The starting design is an 89-residue helical minibinder that rests its first two helices against the autoproteolytic subunit of bacterial translesion DNA polymerase V.

Target sequence: MTNKALYKLVYQNTRQDLQEGKVLVKELLAPEMLVQYELPIYLESVSAGFPSPAEDYVEGKLDLNEHLIKNPTATFFVRVTGNSMEGAGIYSGDTLIVDRSINPKHGSVVIAVVNGELTVKRLSKKNNKITLYPENTNYKPIEITIDMEFEVWGVVTTVIHSVL

Starting design: SNEELRERMRALIEQGREIIAQARELIRAGVKNYDAALLVMDLQIRLAESLLRVFLRRNGGDISDPVARELQRVLEEMKRLFEELKRRQ

Computed backbone of the complex, before any changes:
Amino acid sequence: MTNKALYKLVYQNTRQDLQEGKVLVKELLAPEMLVQYELPIYLESVSAGFPSPAEDYVEGKLDLNEHLIKNPTATFFVRVTGNSMEGAGIYSGDTLIVDRSINPKHGSVVIAVVNGELTVKRLSKKNNKITLYPENTNYKPIEITIDMEFEVWGVVTTVIHSVL
Amino acid sequence: SNEELRERMRALIEQGREIIAQARELIRAGVKNYDAALLVMDLQIRLAESLLRVFLRRNGGDISDPVARELQRVLEEMKRLFEELKRRQ
């Protein structure tokens, strides 16, 4: 067994990309489903800062991999940097769960390749036009034309954001 | 610019060489489940193909650029290993 399994790919960004401050894919990871953890889920709300008597009450079990990953062989994770998607609740350092099996629709947040460059954007499909929108007014949309290389890699289903 | 494209191609060449080395190690070590490797390789192959097509389109189909030729070689080896891993699984 080697310690260097092919589960993580770190992308080196160009100097121009880094200077522009746009959201970049930093890392791509494949899921490794080695252990199943079922944890209790509480179905009653808890007021912030106050314990609830219902916290002793377990109504079911939750395995985060099973809850969040519907199609493991079609799912990957990306670590992102930059701030062009903050309007969608995506911040620098976040991890995104991406599902390749979901058909992208108008309004989907997608991981896409445009002319050999990975990007994270809101997909617009209107009037036979495809446009990729940042979720930050400081950045410009990308209109996809017939002469561009364009491919959606997958739909972002979950943003994992640490508040620590 | 063509130099920006070359910079991106050089990065993909380096990443591709690393992927190739890791895929060969999985085979040598007798690993049998290649799901994660196949996912990563498929995505990287698609990215390399996209960038190479952009470069060639902007340069009239001219493959003589040494960086573009090296990316093509790395791409073809990644594809070969991808198919080999599928066969072994």

All structures and binding outcomes here are computer predictions, not measurements.

The binder's first helix follows the target's N-terminal stretch, where binder Arg8 pairs with target Asp17 and Glu117. The second helix makes most of the contacts. Its Leu39, Leu43 and Leu47 cover a hydrophobic patch that includes target Phe76, Val113 and Trp153. Around them, binder Asp42 forms a salt bridge with target Arg100, Arg46 with target Glu151, and Arg53 and Arg57 with target Glu149. Each variant alters the current lead, initially this design, and is compared with it.

If phenylalanine in place of both Leu39 and Leu51 is tested, it should come out level with the current lead. Phe39 keeps target Phe76 and reaches Ala30 and Pro31, while Phe51 still meets only target Gly116. Binder Leu43 loses touch with target Phe76, which may offset the added packing.

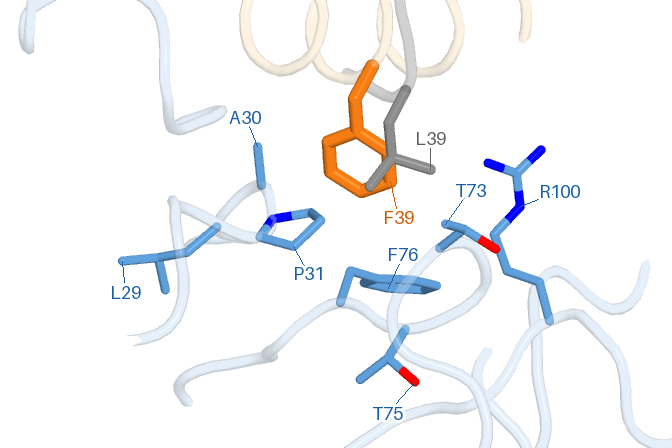
Phenylalanine in place of Leu39 near target Ala30, Pro31 and Phe76, with the old side chain gray, the new one orange and target residues blue. The close-ups each come from a single predicted structure, whose polar contacts are dashed; the description keeps to bonds found in a majority of the models.

Our model estimates that aspartate in place of Ile19, asparagine in place of Asp42 and glutamate in place of Gln44 together diminish binding. Position 19 gives up target Leu6 and Leu9, a greasy surface ill suited to a carboxylate. Asn42 trades the salt bridge to target Arg100 for a hydrogen bond, and Glu44 has no lasting contact.

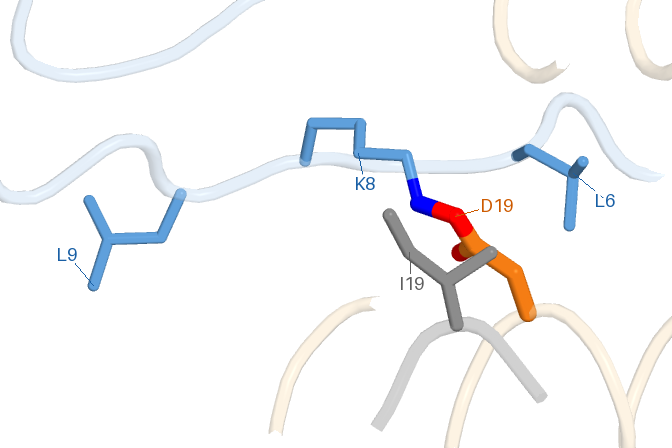
Aspartate in place of Ile19, with target Leu6, Lys8 and Leu9.

Alanine in place of Glu14, with lysine in place of Arg53, is likely a wash. Glu14 only grazes the target to begin with. Lys53 still lies against target Glu149 but drops the salt bridge, perhaps tolerably because binder Arg57 supplies another.

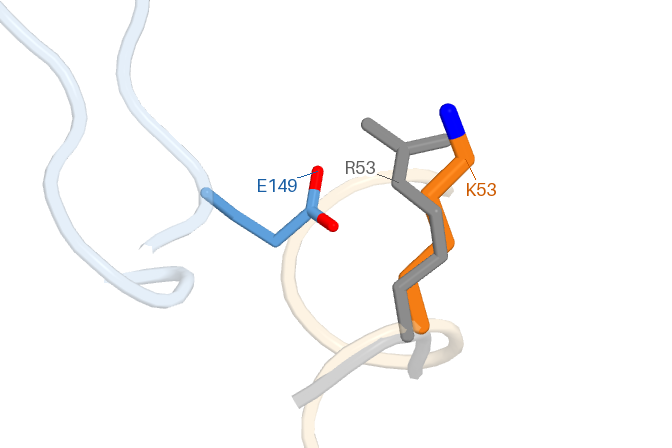
Lysine in place of Arg53, beside target Glu149.

Modeling suggests that, with isoleucine in place of both Leu43 and Arg46 and phenylalanine in place of Ser50, the binder loses much of its affinity. No reliable pose emerges, so the new contacts are unknown. The original residues provide central packing, a salt bridge and a hydrogen bond to the backbone of target Gly116, all put at risk together.

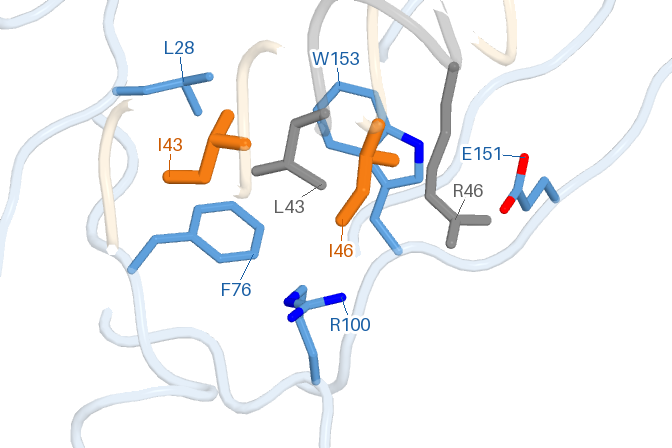
Isoleucine in place of Leu43 and Arg46, with target Phe76, Arg100, Glu151 and Trp153.

A variant with leucine in place of both Glu4 and Glu14 and serine in place of Leu51 should tie with the current lead. Leu4 gains target Thr14, Leu14 stays peripheral, and Ser51 nearly lets go of target Gly116. These look like small trades at the rim.

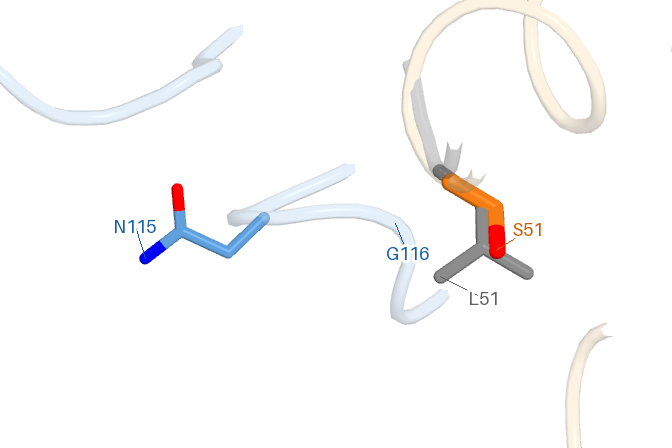
Serine in place of Leu51, near target Asn115 and Gly116.

By our model's estimate, tryptophan in place of Gln15 and glutamate in place of Ala36 weaken binding. Position 15 switches from target Tyr11 to Leu9, and position 36 from target Tyr7 to Ala30. Binder Ile19 and Val40 both lose target Leu9, suggesting that the larger side chains unsettle the N-terminal stretch.

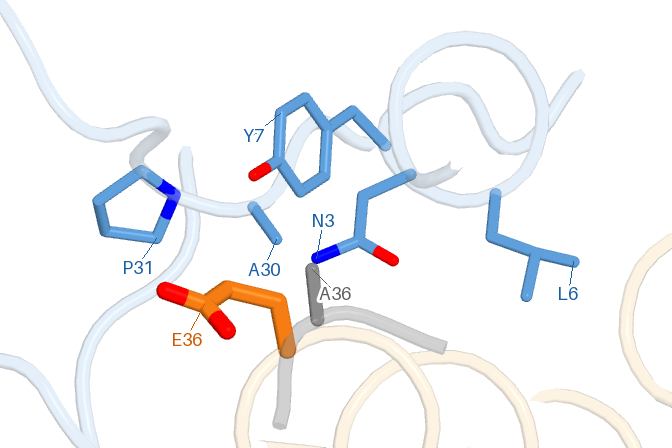
Glutamate in place of Ala36, with target Tyr7, Ala30 and Pro31.

Lysine in place of Glu7, isoleucine in place of Arg8 and arginine in place of Leu47 are likely a setback. Position 7 remains marginal, but Ile8 forfeits both salt bridges. Arg47 hydrogen-bonds to the backbone of target Gly116 yet abandons Val113 and Leu118, plausibly a poor exchange on a hydrophobic surface.

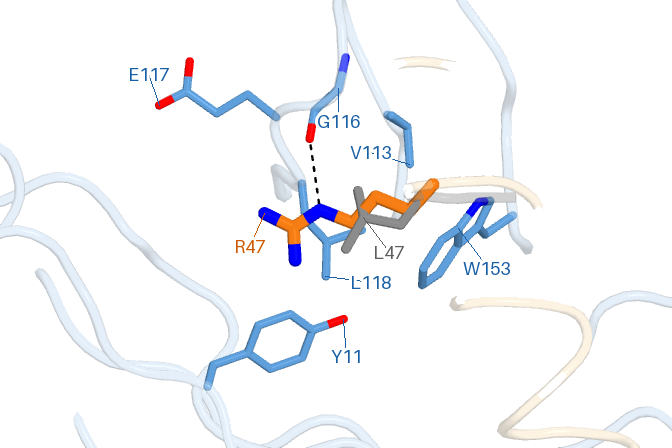
Arginine in place of Leu47, among target Tyr11, Val113, Gly116, Leu118 and Trp153.

With leucine in place of Glu14, lysine in place of Leu43 and glutamate in place of Arg57, modeled affinity falls steeply. Leu14 appears in an earlier neutral variant, so suspicion falls on the other two. Lys43 leaves target Phe76 and brings positive charge near Arg100. Glu57 loses the hold on target Asp147 and Glu149, whose charge it now shares.

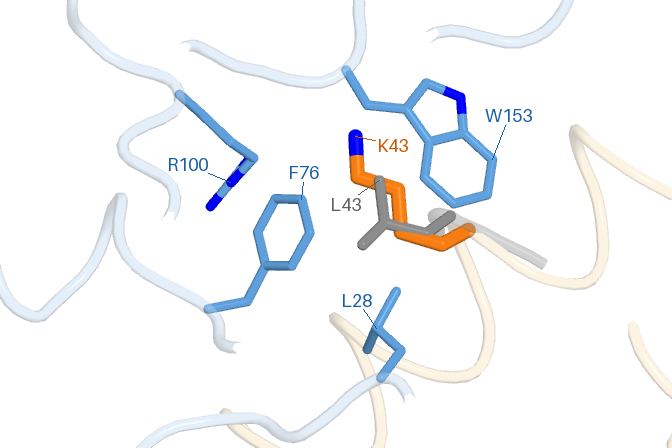
Lysine in place of Leu43, with target Leu28, Phe76, Arg100 and Trp153.

If glutamate in place of Leu26 and tyrosine in place of Leu47 are tested, they should come out ahead of the current lead. Leu26 only brushes target Leu6, whereas Glu26 packs against and hydrogen-bonds to target Tyr7. Tyr47 keeps target Tyr11 and Trp153, natural partners for a ring, and adds Leu9 while losing Val113, Gly116 and Leu118. Either substitution could be responsible, and both enter the new lead.

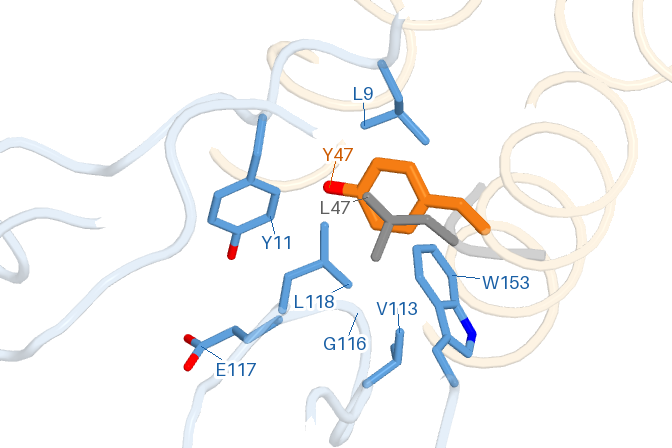
Tyrosine in place of Leu47, with target Leu9, Tyr11 and Trp153.

Our model estimates that asparagine in place of Ala11 and lysine in place of Gln22 leave binding about the same. Asn11 swaps packing against target Gln12 for a hydrogen bond to the Val10 backbone. Lys22 keeps target Ala5 and Tyr7, merely moving its hydrogen bond from the backbone of Ala5 to that of Leu6.

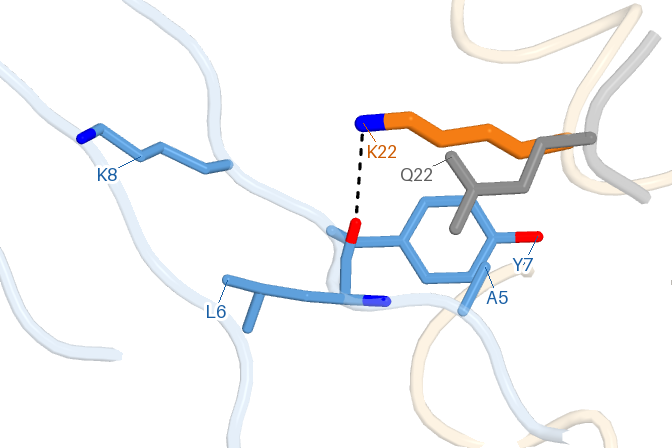
Lysine in place of Gln22, beside target Ala5, Leu6 and Tyr7.

Lysine in place of Ala37, phenylalanine in place of Leu43 and tryptophan in place of Arg57 are likely a major setback. Lys37 loosens the contact with target Tyr7. Phe43 keeps target Phe76 and Trp153 and adds Leu28 and Arg100, so it shows no obvious defect. The clearest loss is at Trp57, which rests on target Asp147 without arginine's hydrogen bonds or salt bridge.

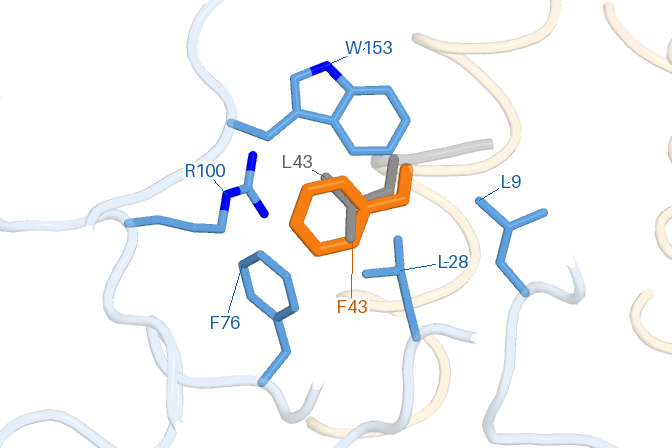
Phenylalanine in place of Leu43, among target Leu28, Phe76, Arg100 and Trp153.

Modeling suggests that, with lysine in place of both Ala23 and Arg46 and isoleucine in place of Leu51, affinity drops sharply. Lys23 settles against target Tyr7, Lys46 keeps the bridge to target Glu151 but loses Trp153, and Ile51 still meets target Gly116. Binder Arg8 and Ile19 also lose target Tyr11 and Tyr7, respectively. These modest shifts do not readily explain so large a fall.

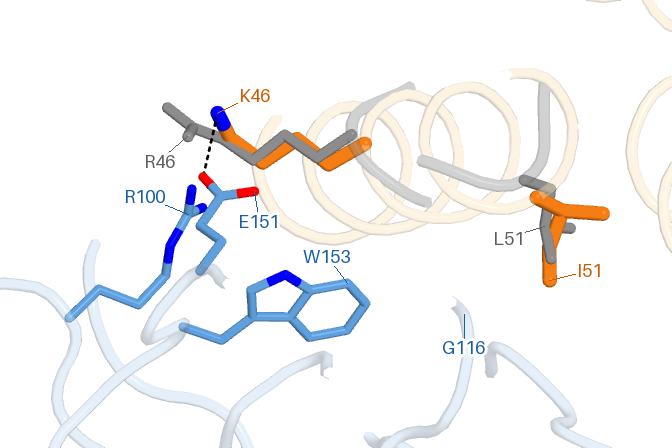
Lysine in place of Arg46 and isoleucine in place of Leu51, with target Arg100, Gly116, Glu151 and Trp153.

If phenylalanine in place of Tyr47 and tryptophan in place of Arg57 are tested, they should finish far behind the current lead. Phe47 remains well packed against target Tyr11, Val113 and Trp153, while Trp57 finds no stable partner. Losing the arginine again seems the likelier cause, though tyrosine's hydroxyl may also matter.

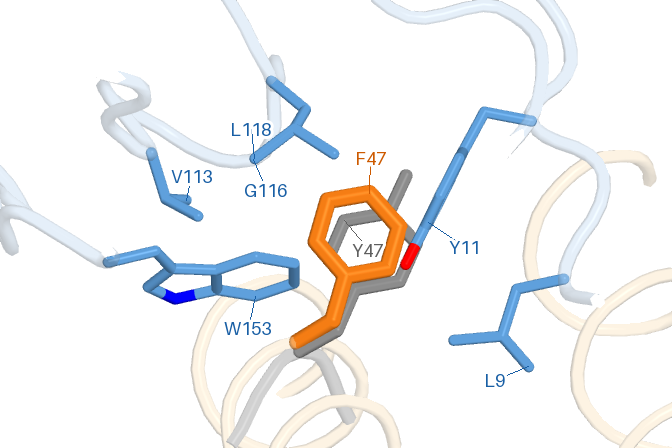
Phenylalanine in place of Tyr47, with target Tyr11, Val113, Gly116 and Trp153.

By our model's estimate, arginine in place of Leu39 and glutamate in place of Pro66 greatly diminish binding. Arg39 keeps target Phe76 and hydrogen-bonds to the Thr73 backbone, but loses Ala74, and binder Asp35 leaves target Thr73. A charge may suit this site poorly. Position 66, in the third helix, has no steady target contact either way, though it could affect the fold.

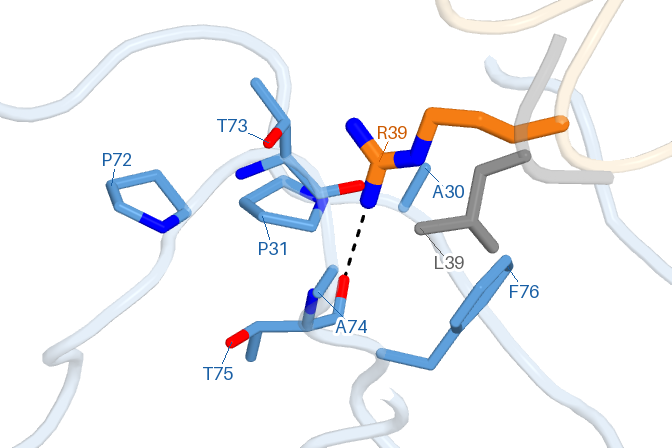
Arginine in place of Leu39, near target Thr73, Ala74 and Phe76.

Lysine in place of Gln22, alanine in place of Gln44 and asparagine in place of Ser50 are likely an improvement. Ser50 hardly reaches the target, whereas Asn50 packs against target Val113 and hydrogen-bonds to the backbones of Gly116 and Glu149. Lys22 retains glutamine's hydrogen bond to target Ala5, and Ala44 gives up one to the backbone of target Lys8. Asn50 is the most plausible contributor, but it is never tried alone. All three are carried forward.

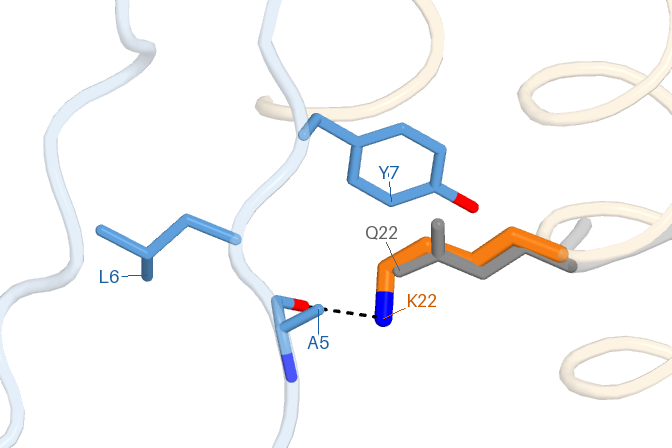
Lysine in place of Gln22, with target Ala5, Leu6 and Tyr7.

With asparagine in place of Glu4, tyrosine in place of Ala36 and tryptophan in place of Leu43, the binder is predicted to lose much of its affinity. Asn4 keeps target Thr14, while Tyr36 moves from target Tyr7 to Ala30 and Pro31. Trp43 gains target Leu28 and Leu118 but loses Arg100, and binder Tyr47 slips off target Val113. The bulky rings may disturb an already close fit.

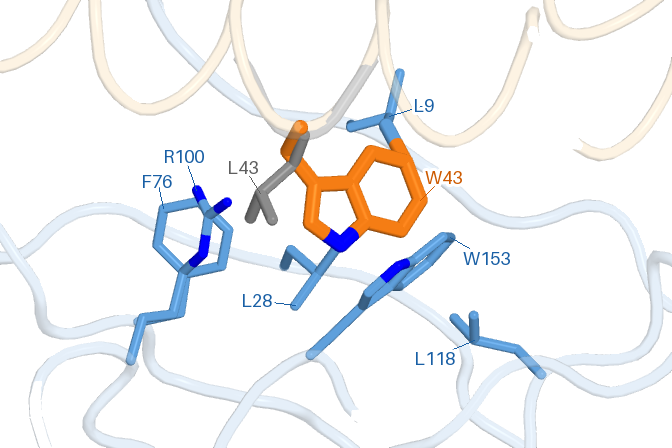
Tryptophan in place of Leu43, among target Leu28, Phe76, Leu118 and Trp153.

The best design overall carries Lys22, Glu26, Ala44, Tyr47 and Asn50. It is predicted to bind far better than the start, with a confidently modeled interface.

Final design: SNEELRERMRALIEQGREIIAKAREEIRAGVKNYDAALLVMDLAIRYAENLLRVFLRRNGGDISDPVARELQRVLEEMKRLFEELKRRQ

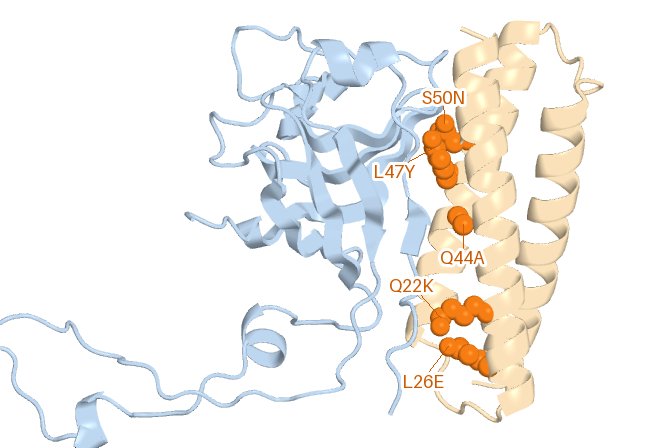
The final complex, with the target pale blue, the binder pale orange and side chains that differ from the start as orange spheres.

The predictions favor a hydrophobic center on the binder's second helix: leucines at 39 and 43 against target Phe76, and tyrosine at 47 against target Tyr11, Val113 and Trp153. Around it they favor Asn50 for the target's backbone, Asp42 opposite target Arg100, and arginines at 8, 46 and 57 opposite target Asp17, Glu151 and Glu149. Target Tyr7 is best served by binder Ile19, Glu26 and small alanines at 23, 36 and 37.

Binder positions 4, 14, 22 and 53 appear more forgiving. The changes to avoid are charges in the hydrophobic center, larger residues at 36, and replacement of Leu43, Arg46 or Arg57. Every variant altering one of those three residues is predicted to bind far worse, although each also carries other substitutions.